Designing a nanobody against a Rhizobiaceae DUF2314 domain-containing protein

How does a binder cover a hydrophobic surface that has charges of both signs around it? This site on a DUF2314 domain-containing protein from Rhizobiaceae presents isoleucines and a phenylalanine among aspartates and arginines. Burying nonpolar groups is generally favorable, while taking water away from a charge is costly unless a partner replaces it.

Target sequence: MRFAIDILDEAGNNRIYIGVPLGIAEGKLRVQLKDGEAKFDVHRITDWFQIDQAQPQGRGKLIA

Starting nanobody (VHH): EVQLVESGGGLVQPGGSLRLSCAASGFTFSNYAMSWVRQAPGKGLEWVATIIQRVDYIDYVDSVKGRFTISRDNAKKSLYLQMNSLRAEDTAVYYCAARLFRGFGGGGESDYRGQGTLVTVSS

Co-folded model of the target and the binder:
Amino acid sequence: MRFAIDILDEAGNNRIYIGVPLGIAEGKLRVQLKDGEAKFDVHRITDWFQIDQAQPQGRGKLIA
Amino acid sequence: EVQLVESGGGLVQPGGSLRLSCAASGFTFSNYAMSWVRQAPGKGLEWVATIIQRVDYIDYVDSVKGRFTISRDNAKKSLYLQMNSLRAEDTAVYYCAARLFRGFGGGGESDYRGQGTLVTVSS
């Protein structure tokens, strides 16, 4: 399951990452990216949605 | 008002080609992830392909890899699907879909789907 994840960086810019969520621990989301694993502060996630989802109607949910 | 209008469907023999188009209006096209989804007769919706130009991302469902090519033209606000080596299993209504990342400030609805265009692959 591959997701697009919108992250608000420290400079206030939205950055989009594509990857597979591996789990949430200690307020961070672990994601398997193309180039390796990354961790993102959950509080910086502004949006996300599953890319390979056939029913794109309705809003994507923020990661809980 | 956001509109997505698909075109280019029709009847084609197995092994043939079609190019689908999707004309978009009513939103800032470059801020959206664009996808094709399809629904075969009597089946559920199936994701086909997605393009997200901001991050140079393209991917396809395995069954169409190497045969279908998704592309977009932001100046024309258009999404395309080039379908080659068509098979009977590709028969479906094809829908253009758009998804806005909420962090880019698009108020209102963030997800849209067009009315679809029918592709029939039959001898």

Every structure and binding effect here is computed rather than measured. Numbering runs sequentially along each chain and follows no antibody scheme.

At the start, the binder's CDR2 lies against target Arg2, Ile16, Ile18 and Ile51. Its CDR3 spans strand residues including target Asp6, Asp47 and Phe49, and its framework meets the target loop from Ile51 to Gln55. Each mutant is made from the current lead, initially this starting design, and only a predicted improvement is carried forward.

1. Mutant p.Tyr57Phe versus the current lead: predicted equivalent. In CDR2, phenylalanine rests against target Arg2, Ile18 and Ile51 just as tyrosine does, although binder Phe101 loses touch with target Asp6. The hydroxyl appears to contribute little, and the lead keeps Tyr57.

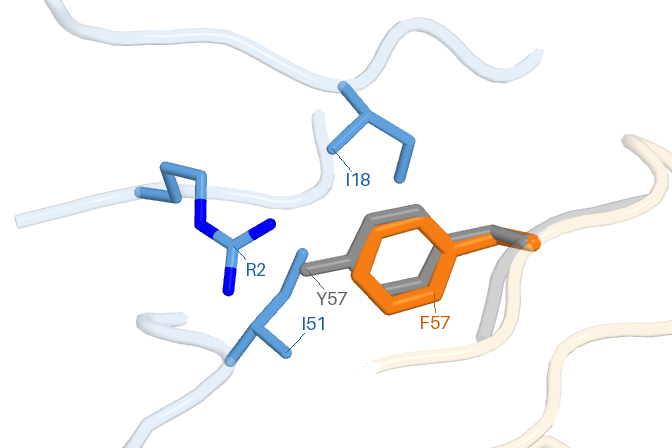
Substitution p.Tyr57Phe, with the old side chain in gray, the new one in orange, and target Arg2, Ile18 and Ile51 in blue. Here and below, any dashes link polar atoms that lie close in one sampled model; some don't hold up in repeat predictions, and the text doesn't count them.

2. The binder is altered by p.Val55Ser/p.Gly108Tyr, and its predicted grip loosens. Val55 in CDR2 lies against target Ile16 and Ile18, while Gly108 in CDR3 has no steady partner. Neither new residue can be placed reliably. A small polar serine plausibly suits two isoleucines poorly, but the tyrosine may share the blame.

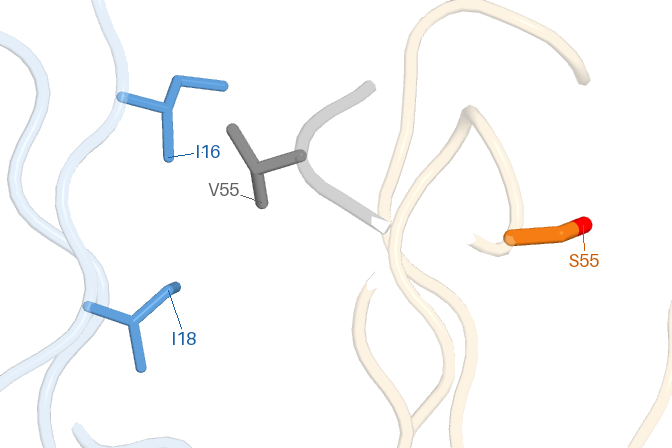
Substitution p.Val55Ser, overlaid on the earlier design's pose, with target Ile16 and Ile18.

3. All told, the p.Arg99Val mutant is expected to bind more weakly. Arg99 in CDR3 leans on target Phe49, whereas the valine's position is uncertain. Arginine offers a long aliphatic stem and a flat charged tip, which a short branched residue probably cannot replace against an aromatic ring.

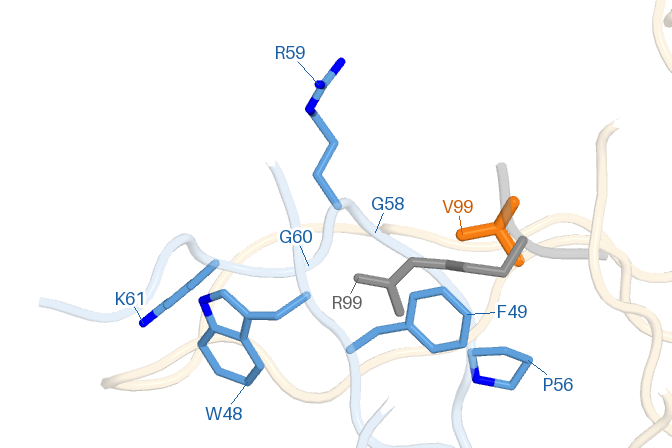
Substitution p.Arg99Val, overlaid on the earlier design's pose, with target residues including Phe49, Pro56 and Arg59.

4. According to the prediction, p.Val55Leu makes the binder worse at holding the target. Valine's contacts with target Ile16 and Ile18 give way to an unresolved arrangement. Since leucine is also hydrophobic, this position seems to select for size and shape as well.

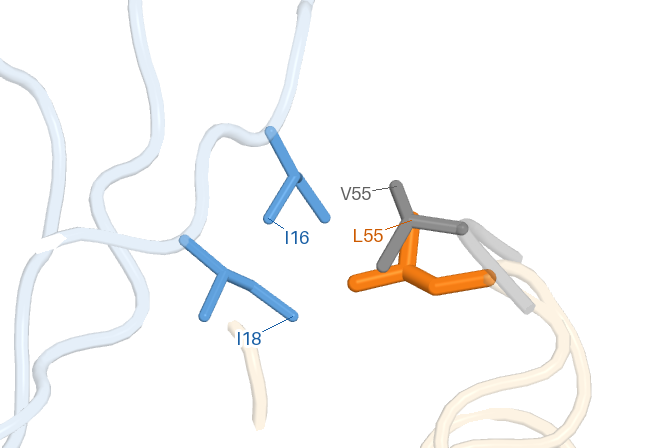
Substitution p.Val55Leu with target Ile16 and Ile18.

5. Compared with the current lead, p.Tyr57Asn is computed to be about equal. Tyrosine covers target Arg2, Ile18 and Ile51, but asparagine has no dependable placement, so the contacts do not explain the tie. The ring may be dispensable, though the lead stays as it is.

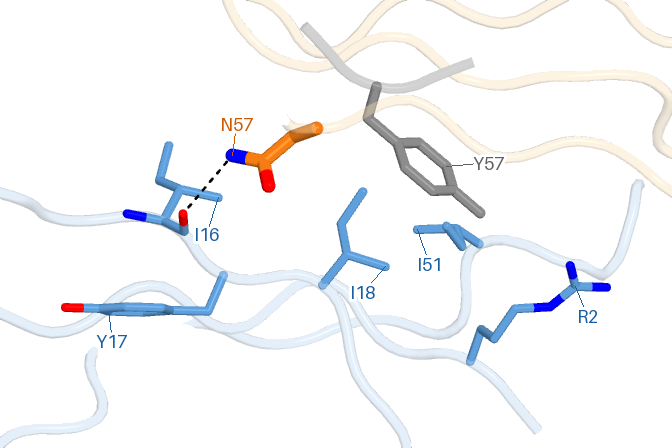
Substitution p.Tyr57Asn with target residues including Arg2, Ile18 and Ile51.

6. With p.Ala33Tyr/p.Asp111Gln, the binder's modelled grip slackens. In the lead, Ala33 in CDR1 touches target Phe49 and Asp111 in CDR3 touches target Pro56. Where their replacements sit is unclear. Tyrosine may crowd a space that fits a methyl group, although the two effects cannot be separated.

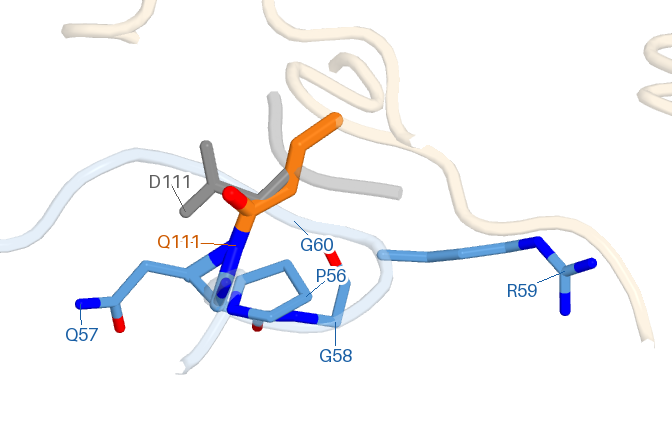
Substitution p.Asp111Gln with the target stretch from Pro56 to Gly60.

7. Overall, the p.Arg99Pro/p.Gly108Ser mutant is predicted to bind less strongly. Of these CDR3 positions, only Arg99 has a steady partner, target Phe49, and neither new residue is located with confidence. Losing arginine could be enough, as with valine, and proline may also restrict the loop's backbone.

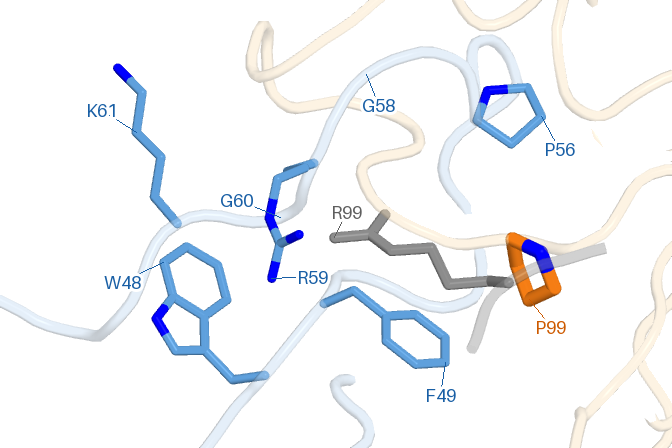
Substitution p.Arg99Pro, overlaid on the earlier design's pose, with target residues including Phe49, Pro56 and Arg59.

8. By the prediction, p.Ala97Ile leaves the binder no better or worse at holding the target. This position at the base of CDR3 makes no lasting target contact with either side chain. The added hydrophobic bulk apparently finds nothing to cover, and Ala97 stays.

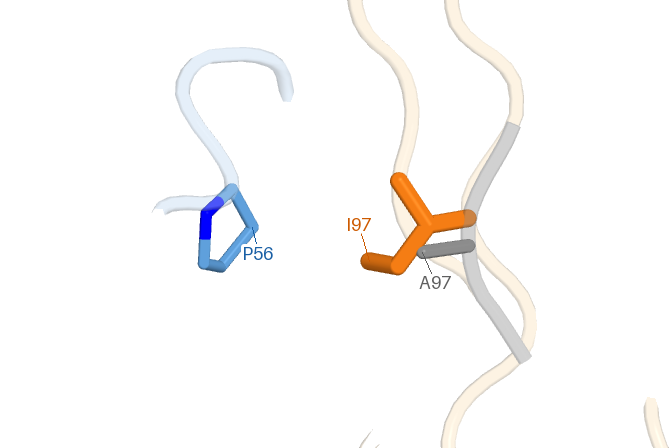
Substitution p.Ala97Ile with target Pro56.

9. Mutant p.Gly103Arg versus the current lead: predicted better. Gly103 in CDR3 hydrogen-bonds to target Asp6 through its backbone. Arginine instead forms a salt bridge with that aspartate and lies against both it and target Asn14. The gain probably comes from pairing opposite charges while covering more surface. This mutant becomes the current lead.

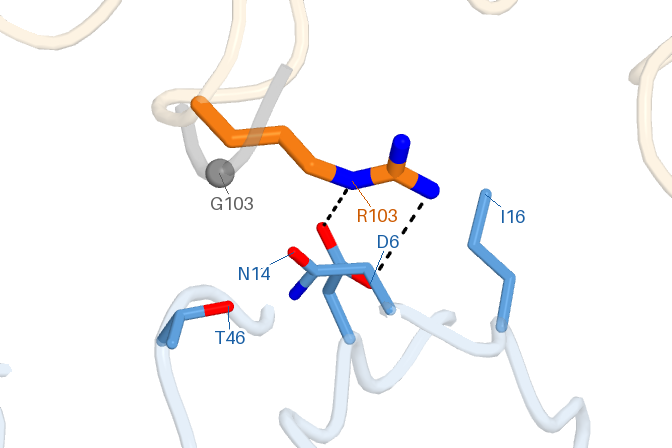
Substitution p.Gly103Arg with target Asp6, Asn14, Ile16 and Thr46.

10. The binder is altered by p.Tyr57Ile/p.Arg99Lys/p.Arg102Leu, and its computed hold weakens. In the lead, Tyr57 retains its partners, and Arg99 now touches target Arg59 as well as Phe49. Binder Arg102, in CDR3, rests on target Asp47 and hydrogen-bonds to it through the backbone. Both binder arginines lie near the like charge of target Arg59. No replacement is reliably positioned, so the cause remains open, but any relief from removing one positive charge seems outweighed.

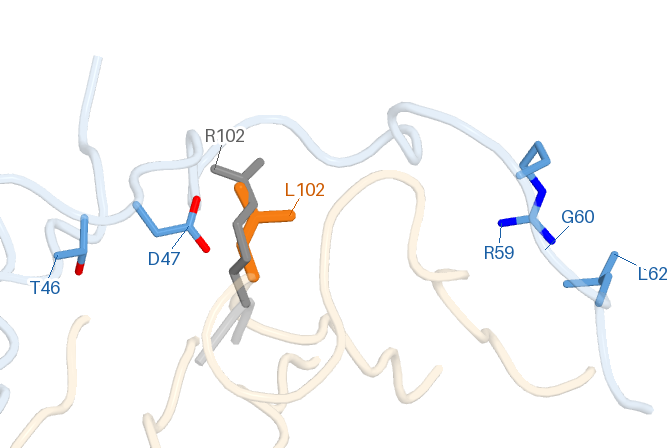
Substitution p.Arg102Leu with target residues including Thr46, Asp47 and Arg59.

11. All told, the p.Arg99Asp/p.Asp111Ala mutant is expected to bind far more weakly. The original residues contact target Phe49, Arg59 and Pro56, and the new contacts cannot be established. An aspartate might seem a natural partner for target Arg59, yet it offers little surface to target Phe49. That could explain the loss, though the alanine's share is unknown.

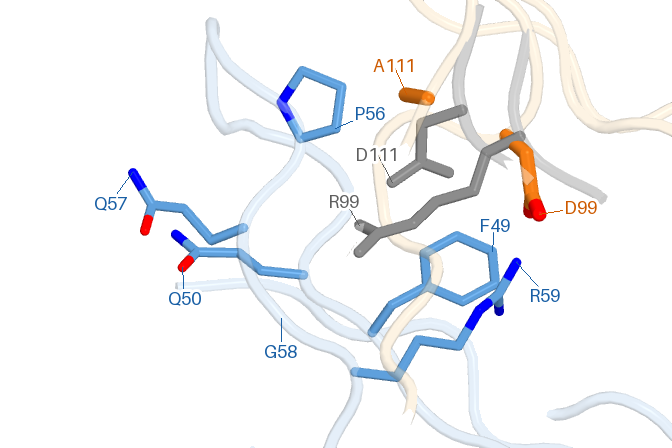
Substitutions p.Arg99Asp/p.Asp111Ala, overlaid on the earlier design's pose, with target residues including Phe49, Pro56 and Arg59.

12. According to the prediction, p.Arg54His/p.Phe101Val/p.Arg102Lys makes the binder worse at holding on. Arg54 in CDR2 touches target Ile16, Phe101 in CDR3 sits among target Ala4, Ile16 and Phe49, and binder Arg102 engages target Asp47. The mutant's geometry is uncertain. Valine probably underfills the ring's place, but any of these substitutions could contribute.

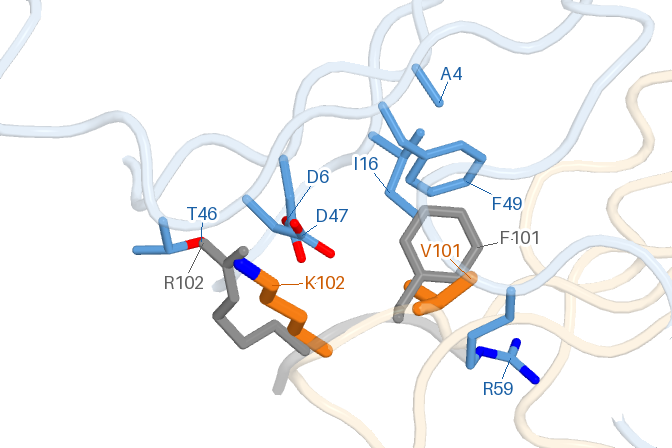
Substitutions p.Phe101Val/p.Arg102Lys with target residues including Ala4, Ile16, Asp47 and Phe49.

13. Against the current lead, p.Arg99Leu/p.Phe101Ile is computed to be far worse. Both original side chains bear on target Phe49, and neither replacement takes up a well-defined position. Aliphatic groups seem a poor substitute for this pair of flat ones, although the loss cannot be divided between them.

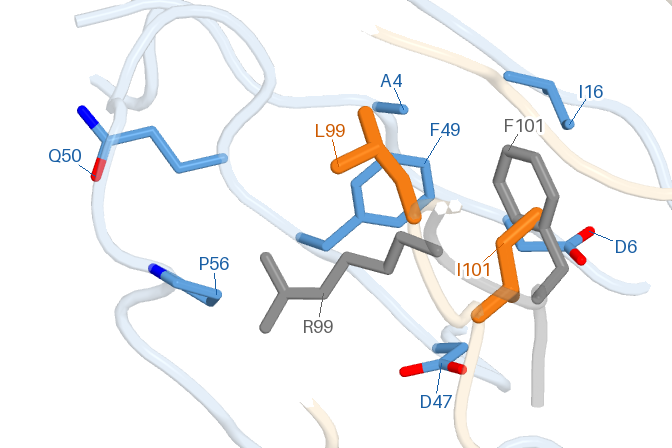
Substitutions p.Arg99Leu/p.Phe101Ile with target residues including Ala4, Ile16 and Phe49.

14. With p.Phe101Tyr, the predicted grip loosens sharply. Phenylalanine nestles among target Ala4, Ile16 and Phe49, while tyrosine cannot be placed with confidence. Its hydroxyl may clash there or be buried without a partner. The same chemical difference hardly matters at binder position 57, so whether a substitution is conservative depends on its surroundings.

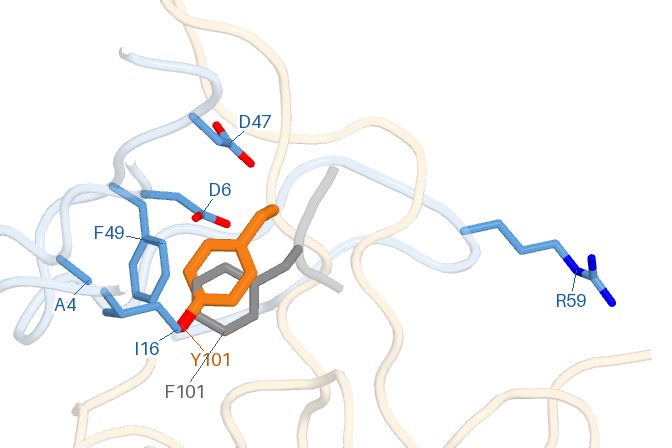
Substitution p.Phe101Tyr with target residues including Ala4, Asp6, Ile16 and Phe49.

15. On balance, the p.Val55Tyr mutant is modelled as binding more weakly. Valine touches target Ile16 and Ile18, whereas tyrosine keeps no steady target contact despite its size. Together with the serine and leucine mutants, this suggests a place for a compact nonpolar side chain.

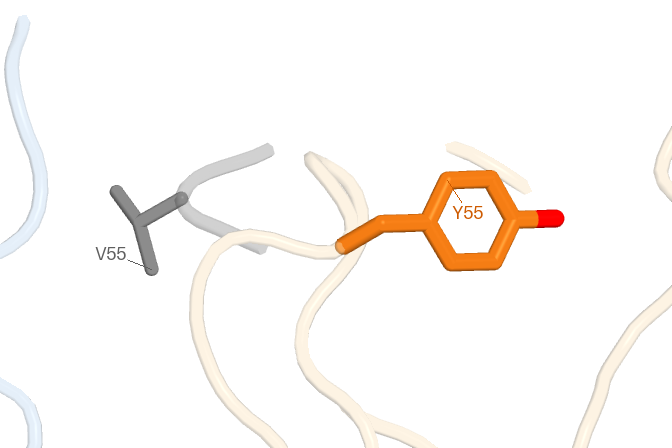
Substitution p.Val55Tyr, with the old binder overlaid on the new pose and no target residue near enough to draw.

16. The prediction is that p.Arg102Asp makes the binder much worse at holding the target. Arginine engages target Asp47 while lying near target Arg59, and the aspartate's placement is unresolved. Reversing the charge might ease one repulsion, but it probably creates a more serious one with target Asp47, the direct partner.

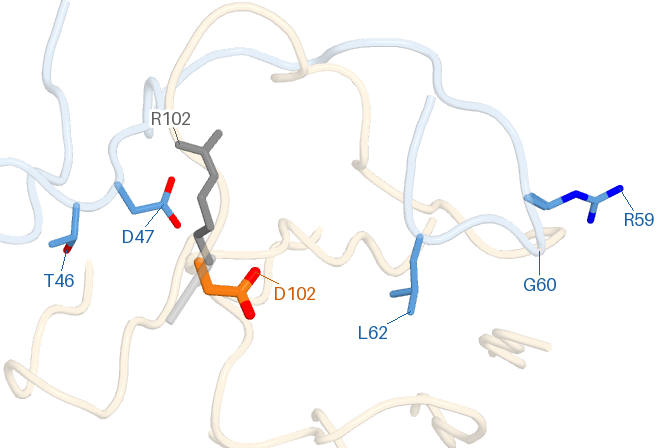
Substitution p.Arg102Asp with target residues including Thr46, Asp47 and Arg59.

17. Mutant p.Arg54Lys/p.Asp111Val versus the current lead: predicted better. Lysine preserves the positive charge and the contact with target Ile16. Val111 meets target Gln55 and Gly58, where aspartate meets target Pro56, and binder Tyr57 loses contact with target Arg2. A neutral residue may be easier to bury against this loop, but neither substitution is tested alone. Both enter the current lead.

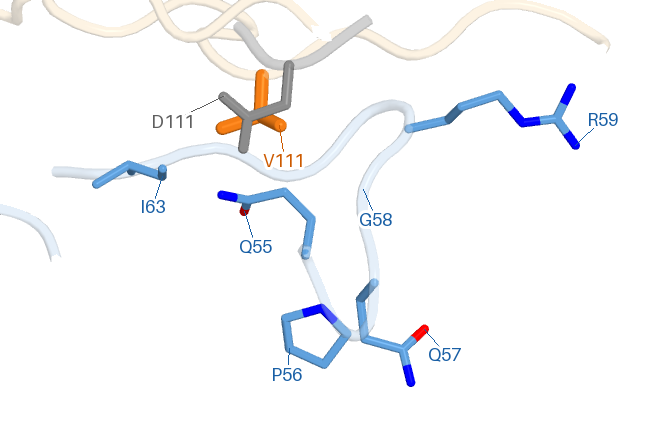
Substitution p.Asp111Val with target residues including Gln55, Pro56 and Gly58.

18. The binder is altered by p.Thr28Tyr/p.Tyr32Gly/p.Ile52Val, and its predicted grip tightens. The two CDR1 positions have no steady target contact before or after. In CDR2, Ile52 touches target Ile51, whereas Val52 touches target Ile18. Binder Thr50 gains a hydrogen bond to the backbone of target Ile51, while binder Trp47 loses its packing against that residue. Binder Tyr57 and Phe101 regain target Arg2 and Asp6, respectively. The interface appears to resettle, with no single substitution clearly responsible, and all three are kept.

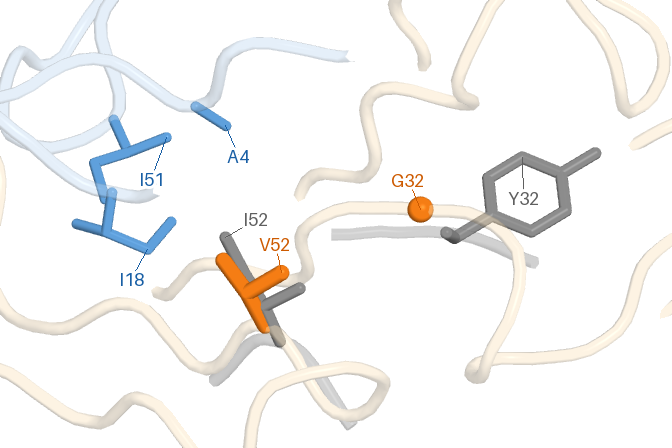
Substitutions p.Tyr32Gly/p.Ile52Val with target Ala4, Ile18 and Ile51.

The best design overall carries p.Thr28Tyr/p.Tyr32Gly/p.Ile52Val/p.Arg54Lys/p.Gly103Arg/p.Asp111Val. It is predicted to bind far better than the start, with moderate confidence in the modelled interface.

Final sequence: EVQLVESGGGLVQPGGSLRLSCAASGFYFSNGAMSWVRQAPGKGLEWVATIVQKVDYIDYVDSVKGRFTISRDNAKKSLYLQMNSLRAEDTAVYYCAARLFRRFGGGGESVYRGQGTLVTVSS

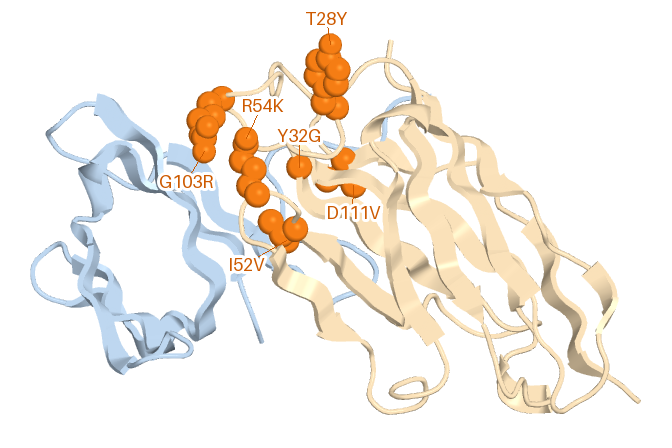
The whole final complex, with the target in pale blue, the binder in pale orange, and side chains that differ from the start as orange spheres.

What does this target want? The predictions favor closely fitted nonpolar residues over its strands: binder Phe101 among target Ala4, Ile16 and Phe49, and compact binder Val55 against target Ile16 and Ile18. Around them, they favor CDR3 arginines facing the target's acids. Binder Arg103 pairs with target Asp6, the one gain traced to a single substitution. Binder Arg102 holds target Asp47 through a backbone hydrogen bond, and in the final model binder Arg99 forms a salt bridge with the same aspartate while covering target Phe49.

Binder Trp47 and Thr50 hydrogen-bond to the backbone of target Ile51, though neither is varied. Binder position 57 tolerates phenylalanine or asparagine. Lys54 with Val111, and Val52 with Tyr28 and Gly32, are favored in the binder only as groups. The predictions argue against adding a hydroxyl to Phe101, enlarging Val55, replacing Arg99, or placing an acid at position 102 merely because a target arginine is nearby.